Client: The target is an Agenet-like domain-containing protein from Pseudomonadota: MKSKIFLAAGILAALVTSASAQTVGDWVLGNYKGGAYWFPGVVEKTGNGTVTVVYDDGDRETVGLTAVRPYDWMIGMKVECNFQGQGNWYPGTISALAGETIGIAYDDGDKETTKTGRCRSR

The starting nanobody is: EVQLQASGGGLVQAGGSLRLSCAASRSSVTINVMGWYRQAPGKQRELVASISRRGRTYYPDSVKGRFAISRDNAENTVYLQMNSLKPEDTAVYYCNTLTNRREEFWGQGTQVTVSS

Structure prediction before any mutation:
């Protein structure tokens, strides 16, 4: 009895979180091409076991449910951003966040107001 | 479309504690981030704590170690435990939410007054 209650509650909570996290229009983090980083985007459509994400930078990808998680970026969180869009990624801390506009205090002391599509998290 | 109701403010002596709570109304959207801000008269509103749906927290240095944020995802309620209170913590405290659609919603605020 006790093990069934523990197992059912834990497993059910995990399954419900995964199944209920993706609705068209949701802001999500997608694991772009299965790499090390998660990028912000919007759910464009859902399939049978799949989600199509339009990333904030304009790329599009259809992925399995394990490659999508809730968008949870917030002030104080560590991210990497493509400084001035020049192709190099630098670590920093989110200092402001409003829609797709994001403020970054870089670890080296530089600051930038940029777009979420130029940033990624682990 | 999300309404926030904050409570738990009041008057407390320096060194004391208060616990704020803030309940978000039911909605079709998911609340990804909940937070507490404060604003003293004549000052800018400042973040004092935030918490993600997965439980990741953030605190600025001015309150780190003294304040603890928590949330109950089933009740859409966020709490702020404030310990070792100082007169400079006196402010109106506002809760806010950031939804899974990147929409921001704010509560009316609750007054916290810390006397010396």
């Amino acid at each position: 009895m006790k093990s069934k209650i523990f197992l059912a509650a834990g497993i059910l909570a995990a399954l419900v979180t995964s199944a209920s996290a993706q609705t068209v229009g949701d802001w999500v983090l997608g694991n772009y091409k299965g790499g090390a980083y998660w990028f912000p985007g919007v759910v464009e459509k859902t399939g049978n076991g799949t989600v199509t994400v339009v990333y904030d930078d304009g790329d599009r990808e259809t992925v399995g449910l394990t490659a999508v998680r809730p968008y949870d970026w917030m002030i104080g969180m560590k991210v990497e951003c493509n400084f001035q869009g020049q192709g190099n990624w630098y670590p920093g801390t989110i200092s402001a966040l409003a829609g797709e506009t994001i403020g970054i205090a870089y670890d080296d002391g530089d600051k930038e107001t940029t777009k979420t599509g130029r940033c990624r998290s682990r | 479309e999300v309404q926030l109701q904050a409570s738990g403010g009041g008057l407390v002596q320096a060194g004391g504690s208060l616990r704020l709570s803030c309940a978000a109304s039911r909605s079709s959207v998911t609340i990804n981030v909940m937070g507490w801000y404060r604003q003293a008269p004549g000052k800018q509103r400042e973040l004092v704590a935030s918490i993600s749906r997965r439980g990741r927290t953030y605190y600025p240095d001015s309150v780190k170690g003294r304040f603890a944020i928590s949330r109950d995802n089933a009740e859409n309620t966020v709490y702020l435990q404030m310990n070792s209170l100082k007169p400079e913590d006196t402010a109106v405290y506002y809760c806010n939410t950031l939804t899974n659609r990147r929409e921001e919603f704010w509560g009316q605020g609750t007054q916290v007054t810390v006397s010396s």

Consultant: All the structures and effects here are computed rather than measured, with each predicted complex judged at its binding interface.

Client: Numbering each chain sequentially, what do the binder changes p.Val33Ile and p.Arg102His do?

Consultant: They are predicted to diminish binding, so the starting design remains the template, the best so far and the basis of the next mutant. Position 33 in CDR1 grows slightly, while 102 in CDR3 trades a long positive side chain for a mostly neutral ring. Neither design docks reliably, so contacts cannot explain the difference.

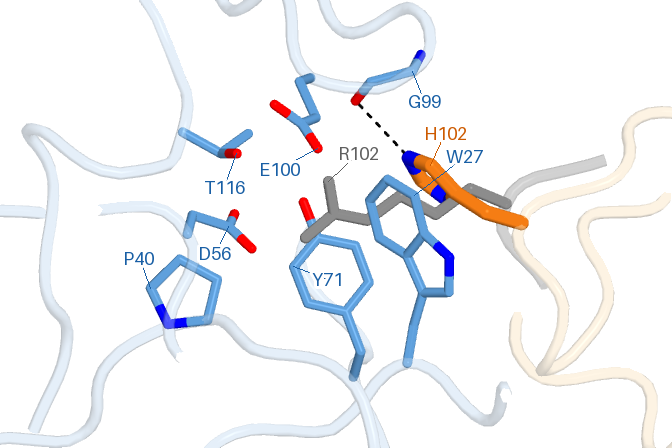
The p.Arg102His change near target Trp27, Tyr71 and Gly99, with the old side chain gray, the new one orange and target residues blue. These views use one predicted model apiece and draw its polar contacts as dashes; a bond that most other predictions lack is treated as absent in the text.

Client: What about p.Arg53Ser with p.Arg102Ile?

Consultant: This mutant is predicted to bind better and becomes the template. It settles into a defined pose, with Ile102 against target Trp27, Tyr71 and Gly99, and Ser53 in CDR2 grazing target Pro70 and Asp72. A branched hydrocarbon plausibly suits those two aromatic rings, though either change could account for the gain.

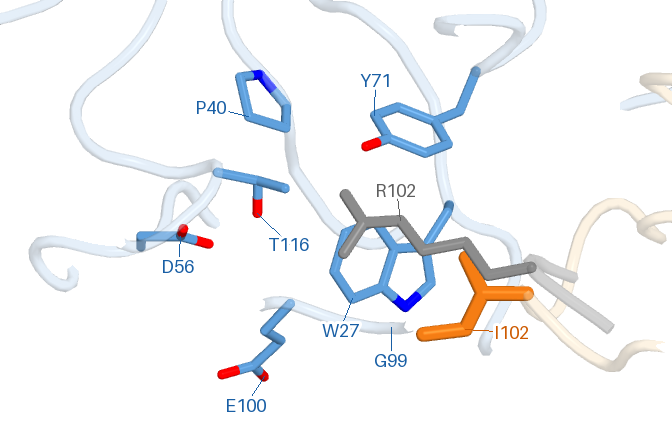
The p.Arg102Ile change beside target Trp27, Tyr71 and Gly99.

Client: How do p.Arg56Lys and p.Tyr58Asn fare in CDR2?

Consultant: They are expected to reduce affinity greatly, and neither is kept. In the template, Arg56 rests on target Met77, and Tyr58 on target Ile75 and Gly76. The mutant has no dependable pose. Lysine preserves the charge whereas asparagine gives up a broad ring, so I suspect position 58, without being able to separate the two.

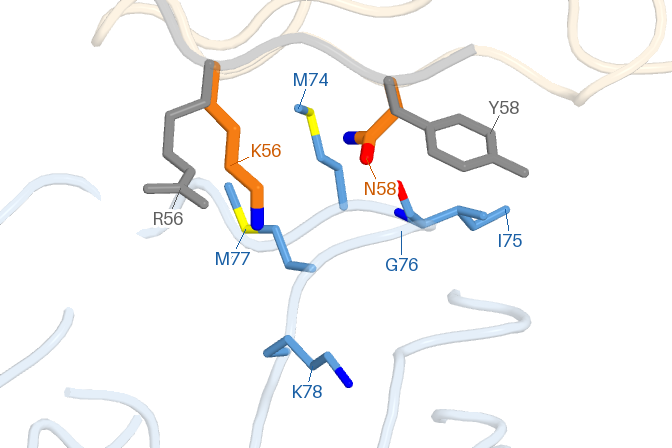
The p.Tyr58Asn and p.Arg56Lys changes laid onto the template's pose, near target Ile75, Gly76 and Met77.

Client: And p.Ser28Thr together with p.Arg54Gly?

Consultant: Predicted binding is essentially unchanged, and the template stays. Position 28 in CDR1 makes no lasting contact either way. In CDR2, Arg54 forms a salt bridge with target Asp72 but sits near the positive target Arg69, so glycine may remove an attraction and a repulsion that roughly cancel. Elsewhere, binder Arg56 gains contact with target Met74, while binder Ser52 loses its packing against target Asp72.

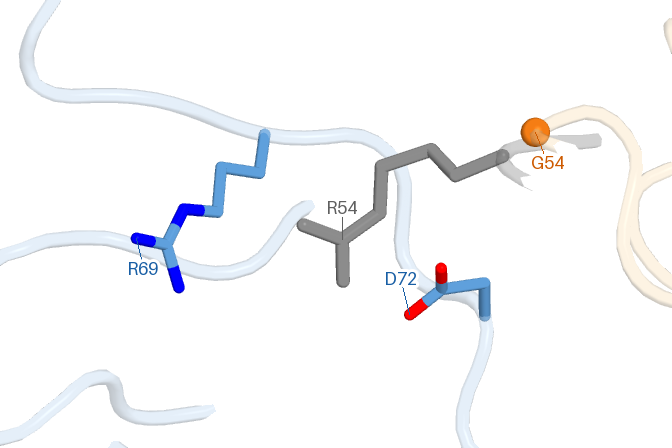
The p.Arg54Gly change with target Arg69 and Asp72.

Client: What happens with p.Tyr58Asn and p.Asn100Gln?

Consultant: The pair is predicted to diminish binding sharply and is dropped. Asn100 in CDR3 hydrogen-bonds to target Asp26 and pairs backbone to backbone with target Trp27. Glutamine's extra carbon might disturb that close fit, but the mutant cannot be placed with confidence. It also lacks the Tyr58 ring that lies on target Ile75 and Gly76, which could be enough to explain the result.

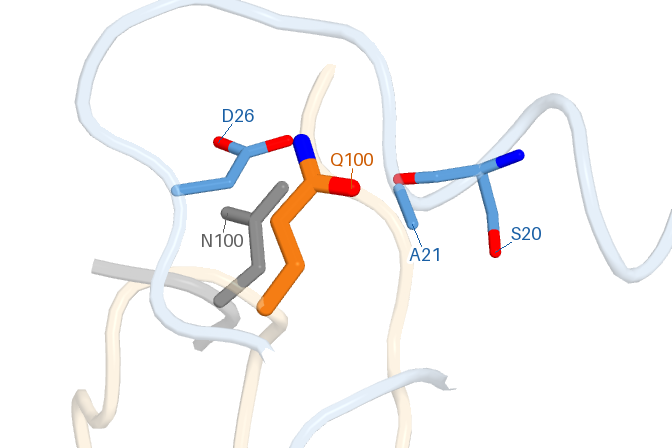
The p.Asn100Gln change near target Ser20, Ala21 and Asp26.

Client: What if p.Arg54Gly is paired with p.Glu104His?

Consultant: That is expected to enhance affinity greatly, and both changes enter the template. Gly54 gives up the salt bridge to target Asp72 and the proximity to target Arg69, and only brushes target Ser18 and Pro70. His104 in CDR3 lightly touches target Met74, where glutamate has no steady partner.

The pose also shifts. Binder Asn32 now meets target Pro70, framework Tyr37 hydrogen-bonds to the backbone of target Ile75, and framework Leu47 moves from target Ile75 to Gly76. Packing is lost between binder Ser52 and target Asp72, and between binder Arg56 and target Met77. Since p.Arg54Gly makes little difference alongside p.Ser28Thr, I infer that position 104 matters, alone or in combination, perhaps through this repositioning.

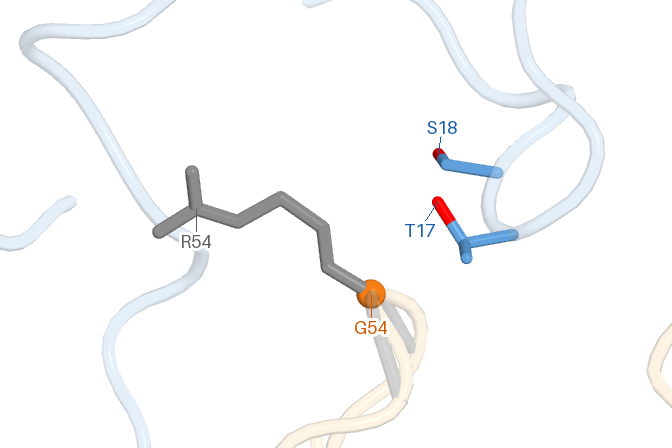
The p.Arg54Gly change near target Thr17 and Ser18, with the old binder laid onto the new pose.

Client: How does p.Ser50Leu with p.Arg101His compare?

Consultant: It is predicted to bind worse, so the template holds. Ser50 in CDR2 hardly reaches target Met77, whereas leucine packs against both that residue and target Met74. However, Arg101 in CDR3 lies on target Gly25, hydrogen-bonds to the backbone of target Val24 and Gly25, and forms a salt bridge with target Asp26. Histidine merely skims Gly25 and Asp26. Losing that polar network probably outweighs the added hydrophobic contact.

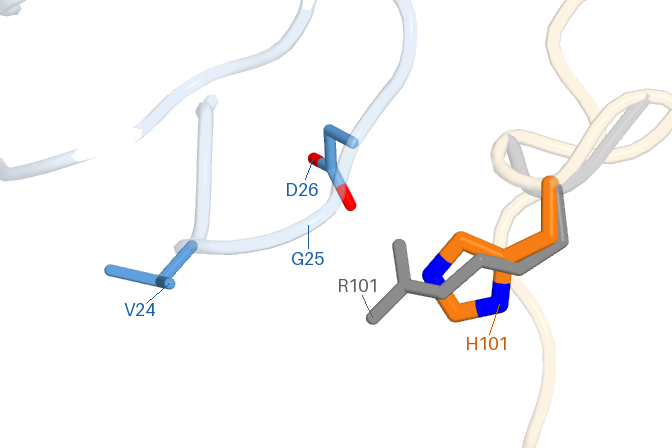
The p.Arg101His change beside target Val24, Gly25 and Asp26.

Client: What about the neighbouring changes p.Arg101Asn and p.Ile102Thr?

Consultant: These are expected to reduce affinity and are not kept. Short, neutral Asn101 loses arginine's salt bridge and hydrogen bonds, making only faint contact with target Trp27. Thr102 still meets target Trp27 and Tyr71, but loses target Gly99 and brings a hydroxyl to an aromatic patch. Both changes may contribute.

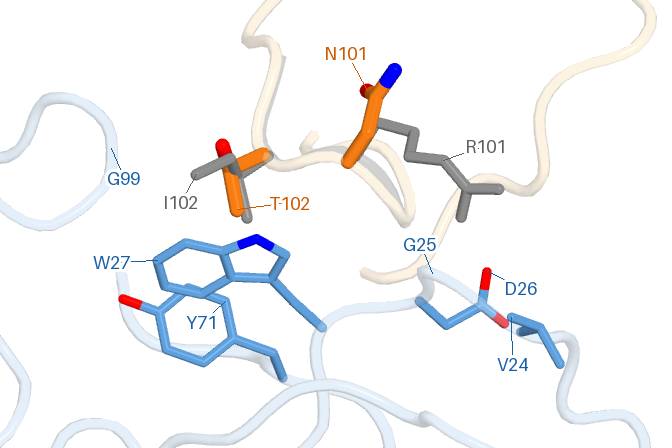
The p.Ile102Thr and p.Arg101Asn changes among target Asp26, Trp27, Tyr71 and Gly99.

Client: And p.Val33Thr with p.Leu98Asp?

Consultant: This mutant is predicted to bind far worse and is set aside. In the template, Val33 and the CDR3 residue Leu98 both press against target Asp72 and Met74, with Leu98 also reaching target Tyr71. No reliable pose emerges for the mutant. Both side chains become polar, and aspartate would put a negative charge near target Asp72, a likely source of repulsion.

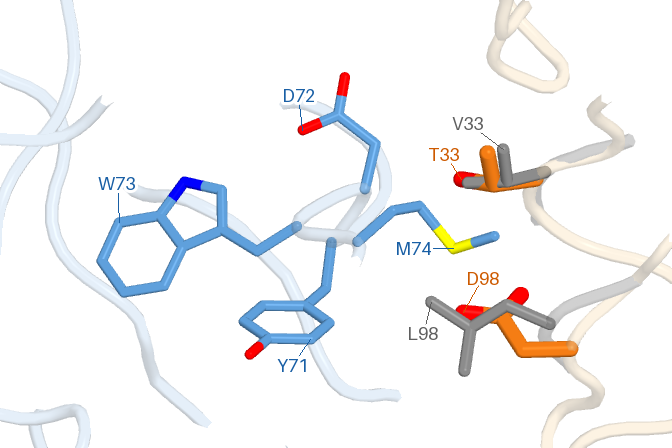
The p.Leu98Asp and p.Val33Thr changes laid onto the template's pose, by target Tyr71, Asp72 and Met74.

Client: What do p.Gly54Ser and p.Arg56Glu do?

Consultant: Together they are predicted to diminish binding, leaving the template as it is. Ser54 makes firmer contact with target Pro70, and binder Leu47 picks up target Met77. But Arg56, despite the like charge, packs against target Arg69, and it hydrogen-bonds to the backbone of target Arg122. Glu56 only grazes target Arg69 and Asp72. Reversing the charge yields no salt bridge, so arginine's reach may matter more than the repulsion.

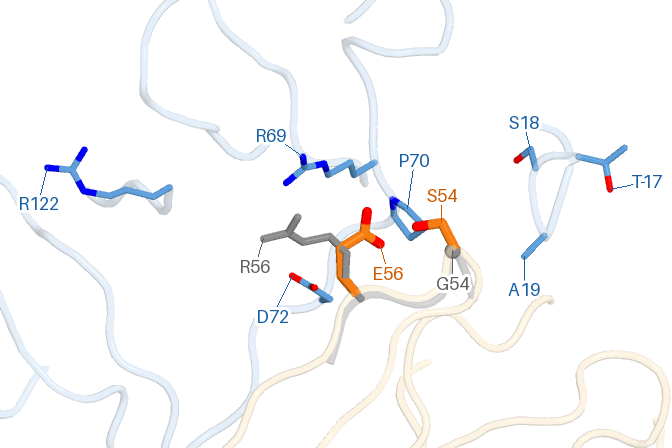
The p.Arg56Glu and p.Gly54Ser changes near target Arg69, Pro70, Asp72 and Arg122.

Client: How about p.Ser52Leu plus p.Arg56His?

Consultant: That pair is expected to reduce affinity steeply and is discarded. With no trustworthy pose for the mutant, the reasons are tentative. Ser52 in CDR2 just touches target Asp72, where a bulky hydrocarbon may fit poorly, and histidine may be too short to keep arginine's contacts with target Arg69 and Arg122.

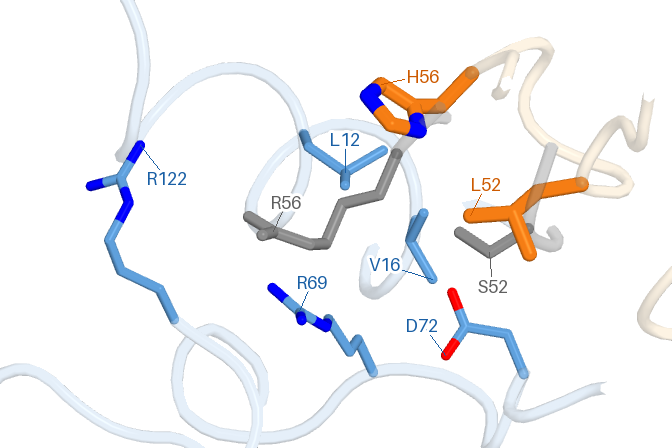
The p.Arg56His and p.Ser52Leu changes with target Arg69, Asp72 and Arg122.

Client: What comes of p.Ser52His and p.Ile102Val?

Consultant: The mutant is predicted to bind much worse, so the template stands. Its placement on the target is uncertain. Valine is one carbon smaller than isoleucine and may cover target Trp27, Tyr71 and Gly99 less fully, while histidine could crowd the space beside target Asp72. Neither change can be singled out.

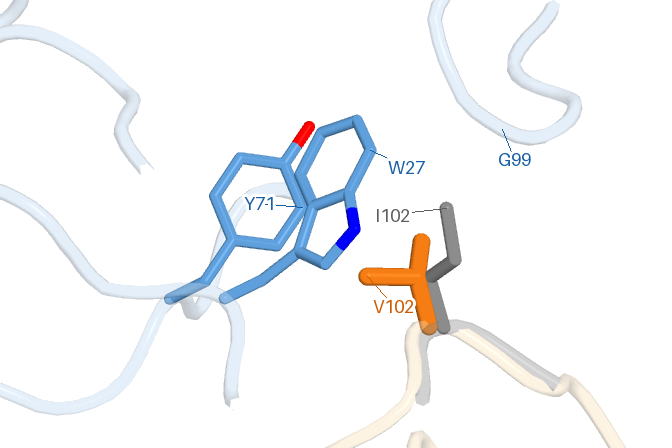
The p.Ile102Val change beside target Trp27, Tyr71 and Gly99.

Client: And p.Ser53Leu with p.Tyr58Gln?

Consultant: They are predicted to diminish binding greatly and are left out. Leu53 loses serine's light contacts with target Ser18 and Pro70. In the current template, Tyr58 lies against target Met77 and hydrogen-bonds to the backbone of target Lys78. Glutamine keeps the Met77 contact without the bond, suggesting that a polar tip alone cannot replace tyrosine. New packing between binder Asn96 and target Met74 does not appear to compensate.

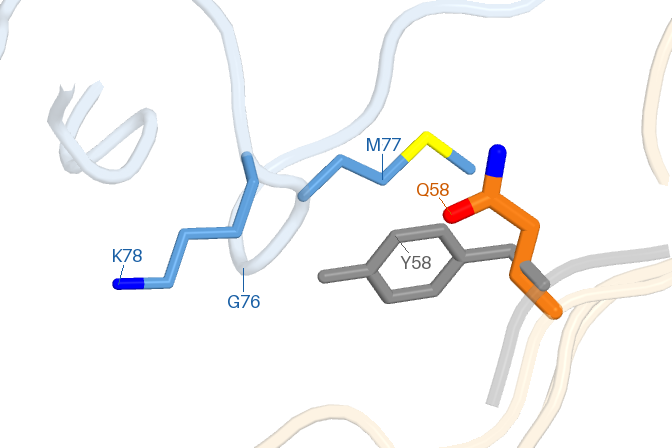
The p.Tyr58Gln change near target Gly76, Met77 and Lys78.

Client: What is the effect of p.Tyr58Phe with p.Leu98Gln?

Consultant: This combination is expected to reduce affinity severely, and it is not adopted. Lacking the hydroxyl, Phe58 loses the bond to target Lys78 and sits on target Gly76 instead of Met77. Gln98 exchanges leucine's packing for glancing contacts with target Tyr71, Asp72, Trp73 and Leu97. Either loss could be costly, even though binder Ser52 now rests against target Asp72.

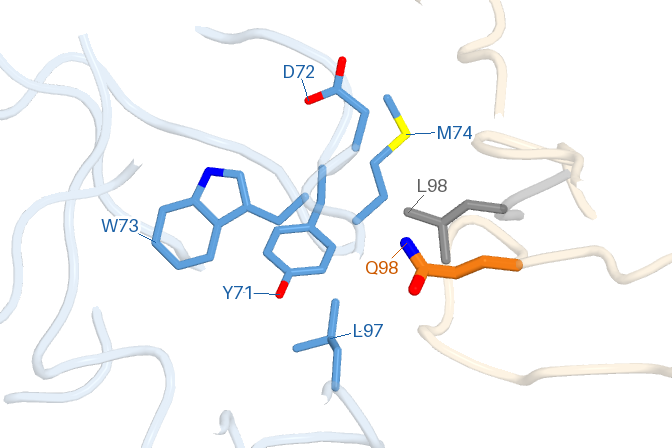
The p.Leu98Gln change among target Tyr71, Asp72, Trp73, Met74 and Leu97.

Client: How do p.Tyr58Ala and p.Ile102Phe fare?

Consultant: This mutant is predicted to bind far worse, and the template is retained. It finds no convincing pose. Alanine removes the ring and hydroxyl that engage target Met77 and Lys78. Phenylalanine might be too large beside target Trp27 and Tyr71, but the simultaneous loss of Tyr58 leaves that open.

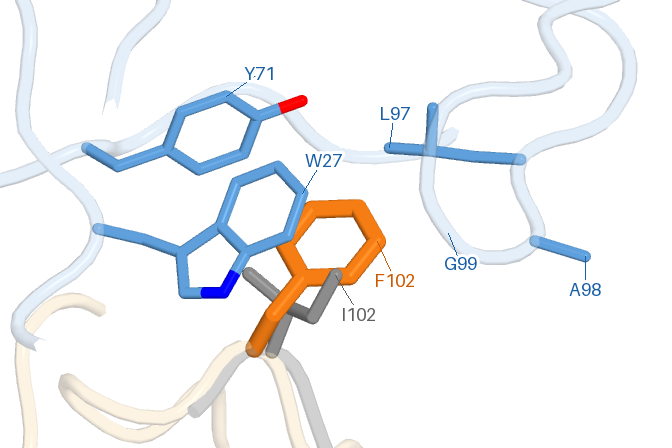
The p.Ile102Phe change near target Trp27, Tyr71 and Gly99.

Client: What about p.Ser52Lys and p.Ile102Glu?

Consultant: They are expected to reduce affinity greatly, so neither is carried forward. Lys52 turns a faint contact with target Asp72 into a salt bridge. Glu102 keeps isoleucine's partners and adds a hydrogen bond to the backbone of target Gly99, and binder Asn96 gains target Met74. Meanwhile, binder Asn32 loses target Pro70, and binder Arg56 leaves target Arg69. These contacts do not readily explain so large a drop. One possibility is that stripping water from the new charges costs more than their bonds return.

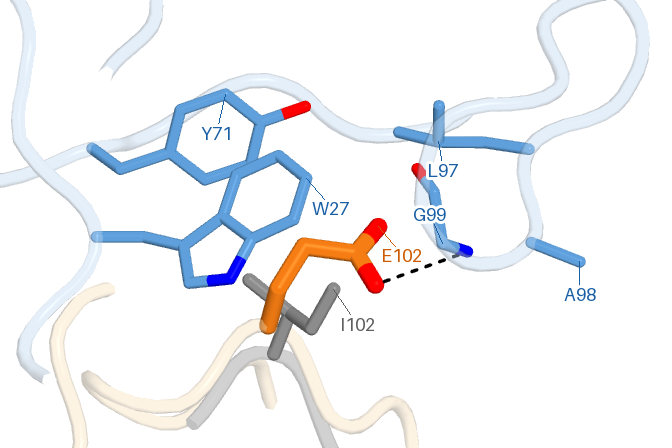
The p.Ile102Glu change with target Trp27, Tyr71 and Gly99.

Client: Which design is best overall?

Consultant: The template carrying p.Arg53Ser, p.Arg54Gly, p.Arg102Ile and p.Glu104His. It is predicted to bind far better than the starting nanobody, with a confidently modelled interface.

Its sequence is: EVQLQASGGGLVQAGGSLRLSCAASRSSVTINVMGWYRQAPGKQRELVASISSGGRTYYPDSVKGRFAISRDNAENTVYLQMNSLKPEDTAVYYCNTLTNRIEHFWGQGTQVTVSS

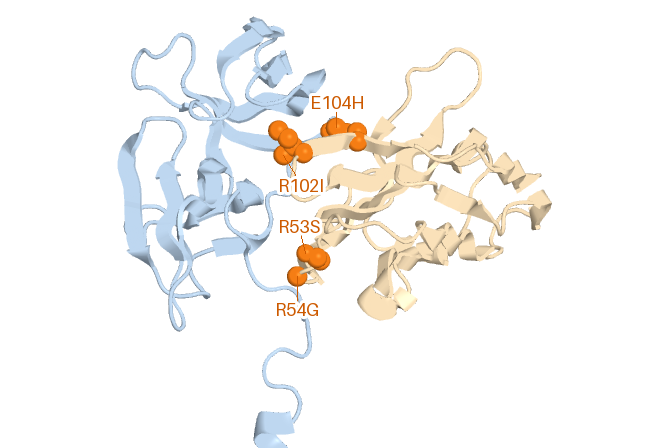
The whole final complex, with the target pale blue, the binder pale orange and side chains that differ from the start as orange spheres.

Client: So what does this target want from a binder?

Consultant: The predictions favor a CDR3 that combines hydrophobic packing with precise polar contacts. Leu98 covers target Tyr71, Asp72 and Met74, and the branched Ile102 fits against target Trp27, Tyr71 and Gly99. Between them, the short amide Asn100 bonds to target Asp26 and, through its backbone, Trp27, while the long, positive Arg101 engages target Val24, Gly25 and Asp26.

In CDR2, they favor tyrosine's ring and hydroxyl at 58 for target Met77 and Lys78, arginine at 56 for target Arg69 and Arg122, and small residues from 52 to 54. Binder Asn32, Val33, Tyr37 and Leu47 complete the interface along the target's Pro70 to Gly76 stretch, and histidine appears preferable to glutamate at binder position 104.

They argue against polar or acidic replacements at binder positions 98 and 102, bulk at 52, shorter side chains at 56 and 101, and giving up Tyr58. Because every mutant carries two changes, each of these single-position preferences remains an inference.